Stepwise mutation of an antibody against an Acinetobacter phage tail assembly protein

The target is a phage tail assembly protein from Acinetobacter, possibly a single domain of it: MKLSILGTLPVALTVLVKGKAVTSREIEFSDIDSAELIKARSSGISGDYLQIHELCAKIKLVDSKGEKHAVPYDVLAFSTSANLKKLEELEYELLVKLQAESSENQSS

The starting antibody Fv, with heavy (H:) and light (L:) chains numbered sequentially and unprefixed residues reserved for the target, is: VH: QVQLVQSGAEVKKPGASVKVSCKASGYNFEDHFIVWVRQAPGQGLEWMGDLHIYRGFTFYSENFKGRVTMTRDTSTSTVYMELSSLRSEDTAVYYCARLSEERPFIDHWGQGTLVTVSS VL: DIQMTQSPSSLSASVGDRVTITCQASQDIYTLTSWYQQKPGKAPKLLIYYLFLLEDGVPSRFSGSGSGQDYTLTISSLQPEDFATYYCLQRRNGILTFGQGTKLEIK

Predicted starting complex, target first:
């Protein structure tokens, strides 16, 4: 079962979608499947930013209409450290939610 | 106000090293990358590398890898760029610059430091 | 490696002219493309980021666009303060690449 949580970044991100700037602080942080994780980990990225590739695979930027957009690696990698810290917090929160969901599914 | 104040001009001989400092003020030092860019006389801009202040990570241009070291001292809000094995073609103005917090683009530049390499 | 080939290398124009400067990347269009203005003896100044967005305080006569591998900066009606050297800049996969620059001179 694939779970997600919503979060608000300290600093907005901007991405281009079909030639239009989309700026938002709102993100969806989701669990990803093993194939997506393996793909992110085998990216071969220099500069010691492998964590950022995994995060990009797990997040979507949520616009004012609720539509979800991919965040390119360089947009996230070169954003403020405050955003990275928030994403690490959201990753932990999702882990806790996943553990709670697993426990509920096993109880009877 | 945001300021990036660089160390003064230097004259060096081939084979020497130079270390340029860049003192940041007017903003939260750890929240922004520092980028080093140089410009030879009458020439264009050339990227040397990036320094992630919070984590201390560096990402160097392949053109300078093995010769450049970028460091920071968070207690003094100062970054350093050291270039070794200097050659005459390293004569340039060296700039420190920062990336915007909100947009990963260079939004402020230091005044530049002229490094002259001559025999 | 990504290469940015900027043209023309220099351009003569008169006040009031429309000018266009082109930067060609070796790969398809990428959104982390920006334009900088540099006056003699000064550090560069950001004009355009995210391909076409104006930095605060930049006059609306400046505009940016991109199609395929080509990125353009347009000044719709040239002013005396616009005589400078212009650089395109792209960040892709961590690598930051400048164009060679275009010197815009008064005719």
């Amino acid at each position: 079962m694939k779970l997600s949580i919503l979060g608000t970044l300290p600093v907005a991100l901007t991405v281009l979608v079909k030639g239009k700037a989309v700026t938002s602080r709102e993100i969806e942080f989701s669990d990803i499947d093993s194939a997506e994780l393996i793909k992110a980990r085998s990216s071969g990225i220099s500069g010691d930013y492998l964590q950022i590739h995994e995060l990009c695979a797990k997040i979507k930027l949520v616009d004012s209409k609720g539509e979800k957009h991919a965040v390119p690696y360089d947009v996230l990698a070169f954003s403020t450290s405050a955003n990275l810290k928030k994403l690490e917090e959201l990753e932990y929160e999702l882990l806790v939610k996943l553990q709670a969901e697993s426990s509920e599914n096993q109880s009877s | 106000q945001v300021q990036l104040v660089q160390s003064g001009a230097e004259v060096k001989k081939p084979g020497a090293s130079v270390k340029v400092s860049c003192k940041a003020s007017g903003y939260n030092f750890e929240d922004h990358f520092i980028v080093w860019v140089r410009q030879a006389p009458g020439q264009g801009l050339e990227w040397m590398g990036d320094l992630h202040i919070y984590r201390g990570f560096t990402f160097y241009s392949e053109n300078f890898k093995g010769r450049v070291t970028m460091t920071r001292d968070t207690s003094t809000s100062t970054v350093y760029m050291e270039l070794s094995s200097l050659r005459s073609e390293d004569t340039a103005v060296y700039y420190c610059a920062r990336l915007s917090e909100e947009r990963p683009f260079i939004d402020h530049w230091g005044q530049g430091t002229l490094v002259t390499v001559s025999s | 490696d990504i290469q940015m080939t900027q043209s023309p290398s220099s351009l003569s124009a008169s006040v009031g002219d429309r000018v266009t400067i082109t930067c060609q990347a070796s790969q398809d269009i990428y959104t982390l493309t920006s334009w900088y203005q540099q006056k003699p003896g000064k550090a560069p100044k950001l004009l355009i980021y995210y391909l076409f967005l104006l930095e605060d305080g930049v006059p609306s006569r400046f505009s940016g666009s991109g199609s395929g591998q080509d990125y353009t900066l347009t000044i719709s009606s040239l002013q005396p303060e616009d005589f400078a050297t212009y650089y395109c800049l792209q960040r892709r996969n961590g690598i930051l690449t400048f164009g060679q620059g275009t010197k815009l001179e008064i005719k």

All structures and binding outcomes here are computed predictions, and none comes from a laboratory measurement.

The first step is H:F57R in CDR-H2, where the phenylalanine rests against Y49 of the target. Predicted affinity is essentially unchanged, and the starting design remains the template. The arginine forms a salt bridge with D48, as does nearby H:R55, but no longer lies against Y49. The new charge pairing may simply offset the lost aromatic contact.

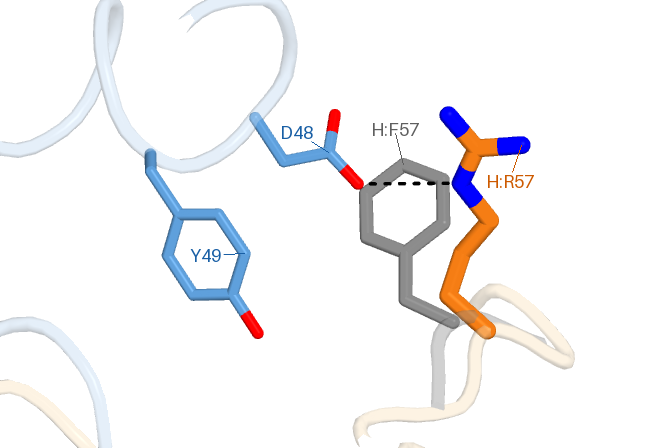
H:F57R beside D48 and Y49, with the old side chain in gray, the new one in orange and target residues in blue. These views use one predicted model apiece and draw its polar contacts as dashes; some don't hold up in repeat predictions, and the text doesn't count them.

The next step combines H:F57R with L:L32F and L:G94H. In CDR-L1, L:L32 touches D74 and V75, while in CDR-L3, L:G94 hydrogen bonds to D74 through its backbone. This variant ranks worse and is set aside. The model cannot place it reliably on the target, so there are no contacts to explain the drop or tie it to one mutation.

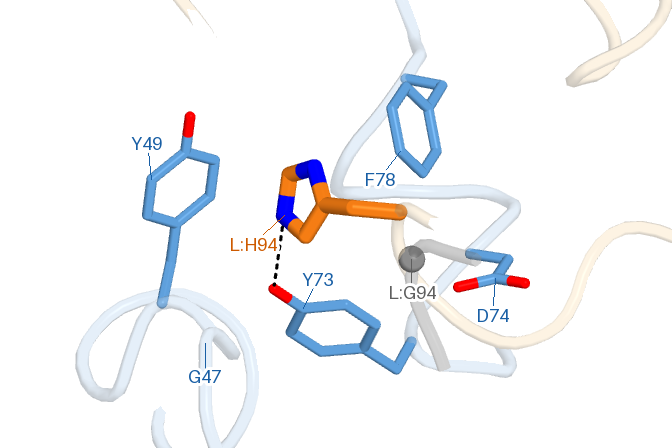
L:G94H with target residues G47, Y49, Y73, D74 and F78.

Now come H:E101L, L:L53V and L:R92H. H:E101 in CDR-H3 lies against T80, while L:L53 only grazes A21 and L:R92 only grazes D74. Predicted affinity falls sharply, and the template is kept. The binding geometry becomes uncertain. Losing a polar side chain beside T80 and a positive charge near D74 could both matter, but the three effects cannot be separated.

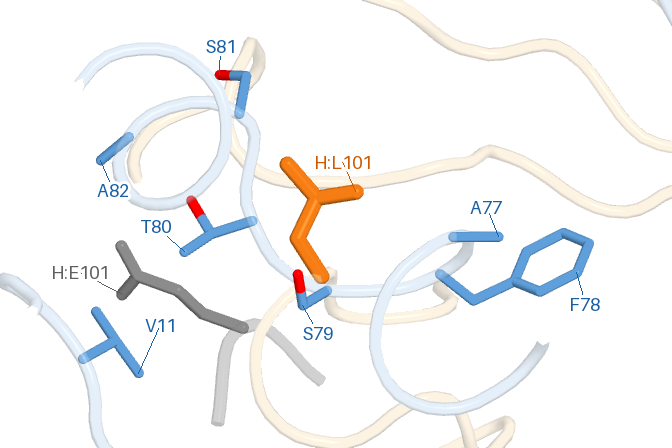
H:E101L laid onto the template's pose, near V11 and the stretch from A77 to A82.

H:D50W changes a CDR-H2 aspartate that makes only faint contact with F78. The result is expected to be a much weaker binder, and it is dropped. No dependable pose emerges, but this mutation alone is responsible. Tryptophan may be too bulky for a spot so close to where H:F33, H:L99, H:P104 and L:R91 already gather around F78.

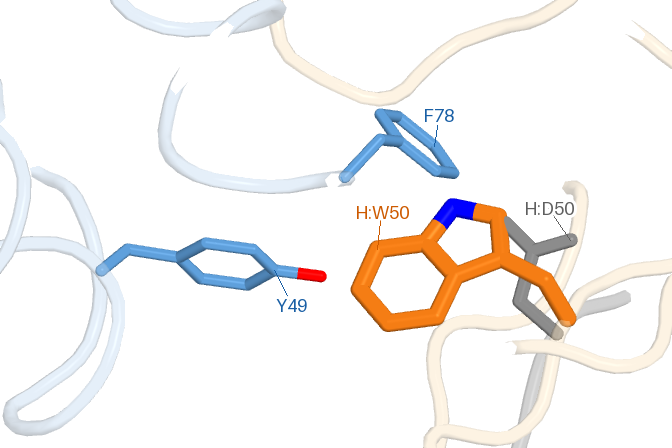
H:D50W with target residues Y49 and F78.

The following step brings H:H52D together with H:F57R and L:G94H. H:H52 in CDR-H2 just brushes S81, H:F57 sits on Y49, and L:G94 offers its backbone to D74. Predicted affinity rises, and this becomes the template. H:D52 hydrogen bonds to Y49, while H:R57 lies along that ring and hydrogen bonds to the backbone of G47. L:H94 nestles among D48, Y49, Y73 and F78 and hydrogen bonds to Y73. H:R55 also reaches Y49 and L:R92 reaches I45, although L:Y30 loses its bond to D74 and L:L32 leaves V75.

The gain probably comes from surrounding the target's tyrosines with groups that can both cover a ring and bond to a hydroxyl. H:H52D is the newcomer compared with the second step, but L:L32F is also absent, so the aspartate cannot take sole credit.

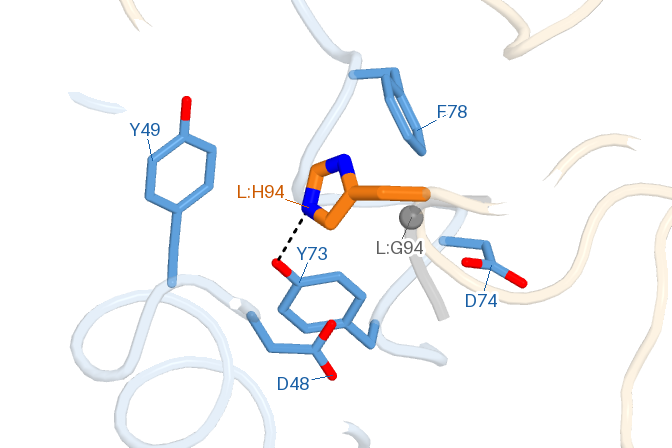
L:G94H with target residues D48, Y49, Y73, D74 and F78.

Next are H:R57Y, L:Y30M and L:N93F. H:R57 engages G47 and Y49, and L:Y30 now has no lasting contact. L:N93 sits against I45, D48 and Y73, hydrogen bonding to D48 and, through its backbone, to D74. The combination is computed to be strongly unfavorable and is discarded. H:Y57 bonds to D48 and stays on Y49, L:M30 skims L16 and P72, and L:F93 meets I45, H53 and Y73. However, the bonds from H:R57 to G47 and from L:N93 to D48 are gone, as are the contacts of H:R55 with Y49 and L:R92 with I45. Added rings seem a poor substitute for the polar network around this loop.

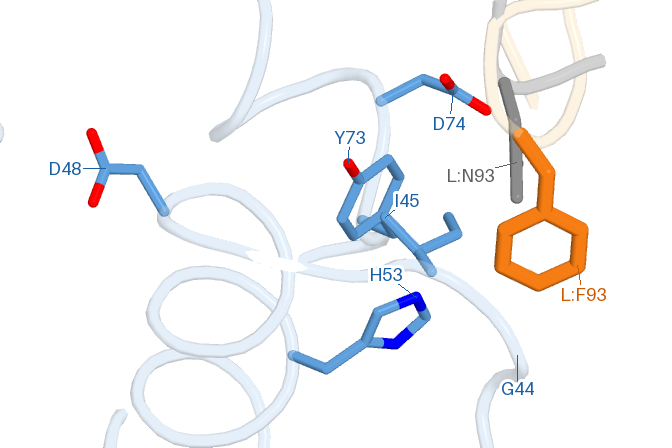
L:N93F with target residues G44, I45, D48, H53, Y73 and D74.

Three light-chain mutations follow: L:T31D, L:L32F and L:L51I. In the template, L:T31 has no stable partner, L:L32 touches D74, and L:L51 in CDR-L2 lightly meets L16. The variant ranks better, and all three are carried forward. L:F32 spreads across P72, D74 and V75, L:D31 settles against L16, and L:I51 remains marginal. A broad ring covering proline and valine is a plausible source of the gain, though it is not isolated. The template now holds all three mutations from the second step, which shows how much their effect depends on the surrounding sequence.

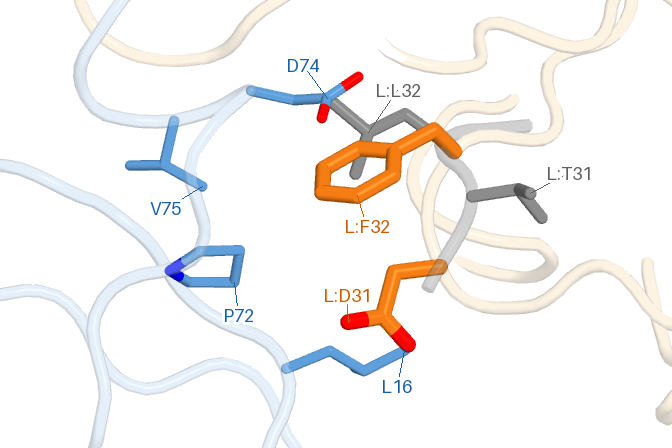
L:L32F and L:T31D with target residues L16, P72, D74 and V75.

The next step makes H:R57E, H:P104W and L:F32K. H:R57 holds G47 and Y49, H:P104 in CDR-H3 presses against D74 and F78, and L:F32 covers P72, D74 and V75. Predicted affinity falls steeply, so none is kept. With no trustworthy pose, only general chemistry offers reasons. Glutamate brings a negative charge near D48, tryptophan needs far more room than proline, and lysine puts a charge over a partly hydrophobic patch.

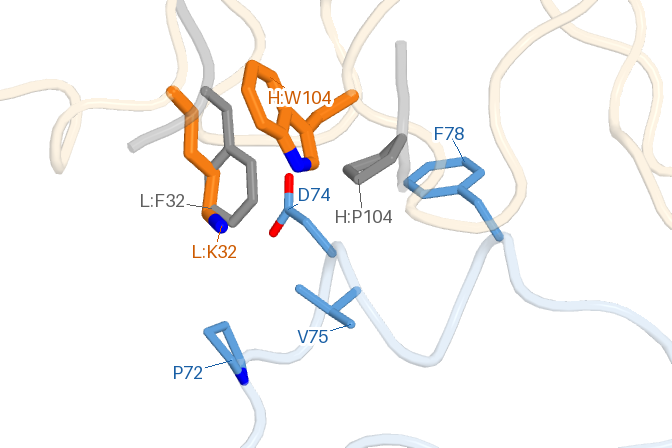
L:F32K and H:P104W laid onto the template's pose, with P72, D74, V75 and F78.

L:F52M and L:R92Y replace a CDR-L2 ring lying on L16 and G19 and a CDR-L3 arginine lying on I45. This pair is expected to be a weaker binder, and the template stands. Methionine keeps both contacts, but the tyrosine leaves I45 and only brushes D74. L:N93 loses I45 and its bond to D48, while H:R57 trades its G47 bond for a salt bridge to D48. H:E102 gains a backbone bond with T14 and H:P104 reaches V75, evidently without making up the difference. Loosening of CDR-L3 is the likelier cause, though the mutations are not tested apart.

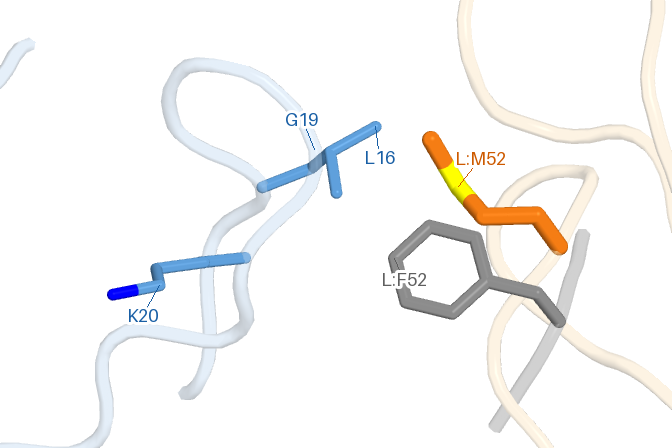
L:F52M with target residues L16, G19 and K20.

Then come H:R55I, L:F32Y and L:L53G. H:R55 leans on Y49, L:F32 spans P72, D74 and V75, and L:L53 is just within reach of A21. The design ranks far worse and is not retained. Its position on the target is unresolved, leaving the cause open. The added hydroxyl may fit poorly, glycine may loosen CDR-L2, or the shorter isoleucine may miss Y49.

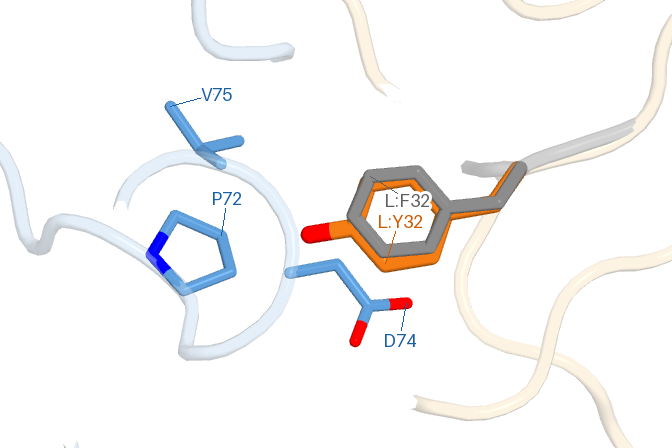
L:F32Y with target residues P72, D74 and V75.

L:Y30S and L:F52L shrink two aromatic residues, the first without a consistent target contact and the second resting on L16 and G19. The pair is computed to be favorable and joins the template. The serine has no regular partner either, and the leucine keeps G19. Elsewhere, L:Y50 gains V15, H:P104 gains V75, and H:E102 forms a backbone hydrogen bond with T14. Smaller side chains may let the antibody settle closer to the target's strand. Those last two contacts also appeared with L:F52M and L:R92Y, however, so they do not ensure a gain.

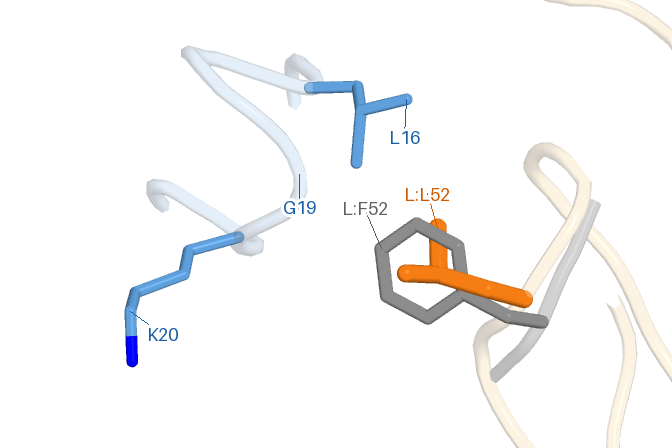
L:F52L with target residues L16, G19 and K20.

H:R57S and H:P104G follow. The arginine contacts G47 and Y49, and the proline fits against D74, V75 and F78. Predicted affinity drops a long way, and the template is unchanged. The model finds no convincing arrangement for the complex. Serine is probably too short to reach G47, while glycine gives up both the proline's contact surface and its restraint on the loop. Either could account for the loss.

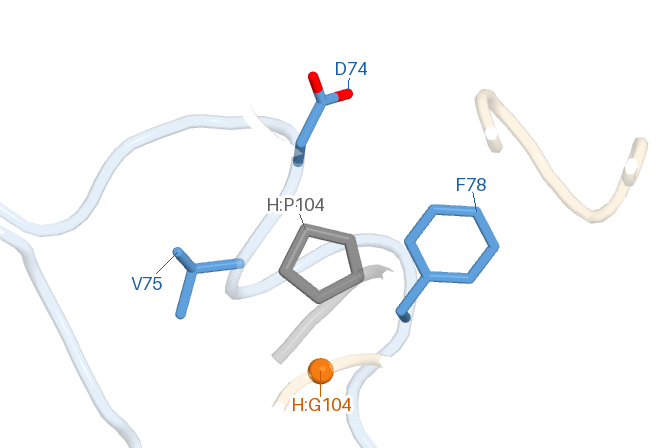
H:P104G with target residues D74, V75 and F78.

H:F33L alters a CDR-H1 phenylalanine that sits against F78. The mutant ranks worse, so phenylalanine stays. Leucine still touches F78, and the contacts alone do not explain the difference. A flat aromatic ring probably matches the target's ring better than a smaller, branched side chain does.

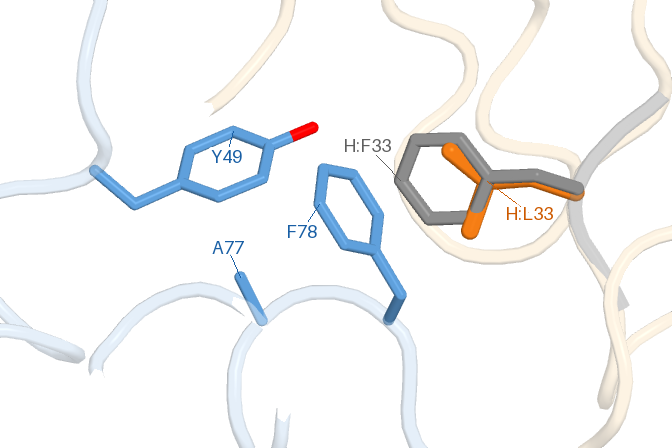
H:F33L with target residues Y49, A77 and F78.

H:L99P changes another neighbor of F78, at the base of CDR-H3. Predicted affinity rises, and the proline enters the template. It makes only slight contact with F78, while H:D31 shifts from T80 to S81, forming hydrogen bonds that include one between the backbones. Since direct contact shrinks, the benefit is probably indirect. Proline may stiffen the loop or let the heavy chain sit more comfortably.

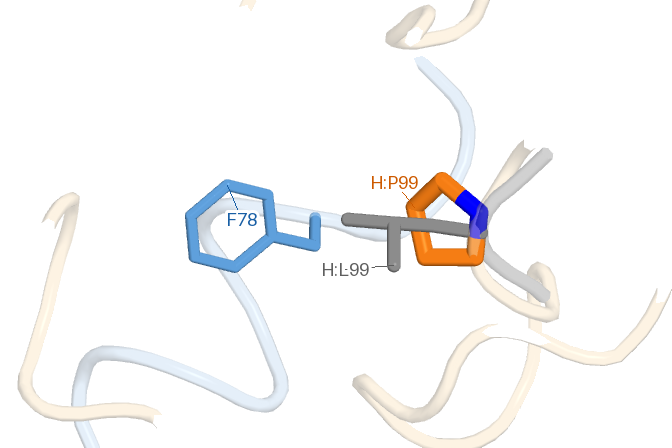
H:L99P with target residue F78.

The next step combines H:F33Y, L:L53V and L:R91N. H:F33 contacts F78, L:L53 now rests on L16 and A21, and L:R91 lies across D74 and F78. A much weaker binder is expected, and the variant is rejected. The tyrosine keeps F78 and H:P99 moves against it, but the valine loses L16 and the asparagine hardly reaches D74 or F78. L:H94 also slips away from D48 and Y49. Shortening L:R91 may remove both a positive charge near D74 and support for CDR-L3, though the other mutations could contribute.

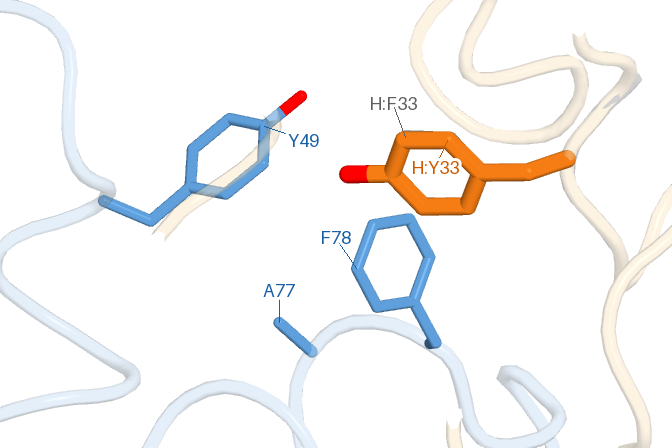
H:F33Y with target residues Y49, A77 and F78.

The best design overall is the template produced by H:L99P, which ranks far better than the start and has a confidently predicted interface. It also carries H:H52D, H:F57R, L:Y30S, L:T31D, L:L32F, L:L51I, L:F52L and L:G94H: VH: QVQLVQSGAEVKKPGASVKVSCKASGYNFEDHFIVWVRQAPGQGLEWMGDLDIYRGRTFYSENFKGRVTMTRDTSTSTVYMELSSLRSEDTAVYYCARPSEERPFIDHWGQGTLVTVSS VL: DIQMTQSPSSLSASVGDRVTITCQASQDISDFTSWYQQKPGKAPKLLIYYILLLEDGVPSRFSGSGSGQDYTLTISSLQPEDFATYYCLQRRNHILTFGQGTKLEIK

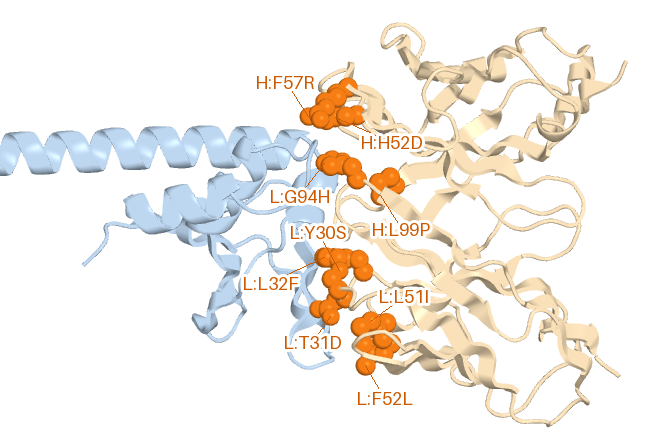
The whole final complex, with the target in pale blue, the antibody in pale orange and side chains that differ from the start as orange spheres.

For this target, the predictions favor a snug enclosure of F78, with phenylalanine at H:33, proline at H:104 and a long arginine at L:91. Proline is preferred to leucine at H:99. Around G47, D48, Y49 and Y73 they favor hydrogen-bonding side chains: aspartate at H:52, arginine at H:57, asparagine at L:93 and histidine at L:94, supported by H:R55. Phenylalanine at L:32 suits the P72 to V75 patch. Along the T14 to A21 stretch, the favored design uses L:Y50 and leucines at L:52 and L:53, with backbone bonds from H:E102 to T14 and from H:D31 to S81 securing the edges.

The clearest things to avoid are tryptophan at H:50 and leucine at H:33, each predicted to be unfavorable on its own. Replacing H:P104, L:L53, L:R92 or the established H:R57 always accompanies a worse ranking, but only in combinations, so these are softer warnings. A new salt bridge to D48 brings no predicted gain in the variants that form it, and the predictions lean instead toward keeping the hydrogen-bond network around that loop intact.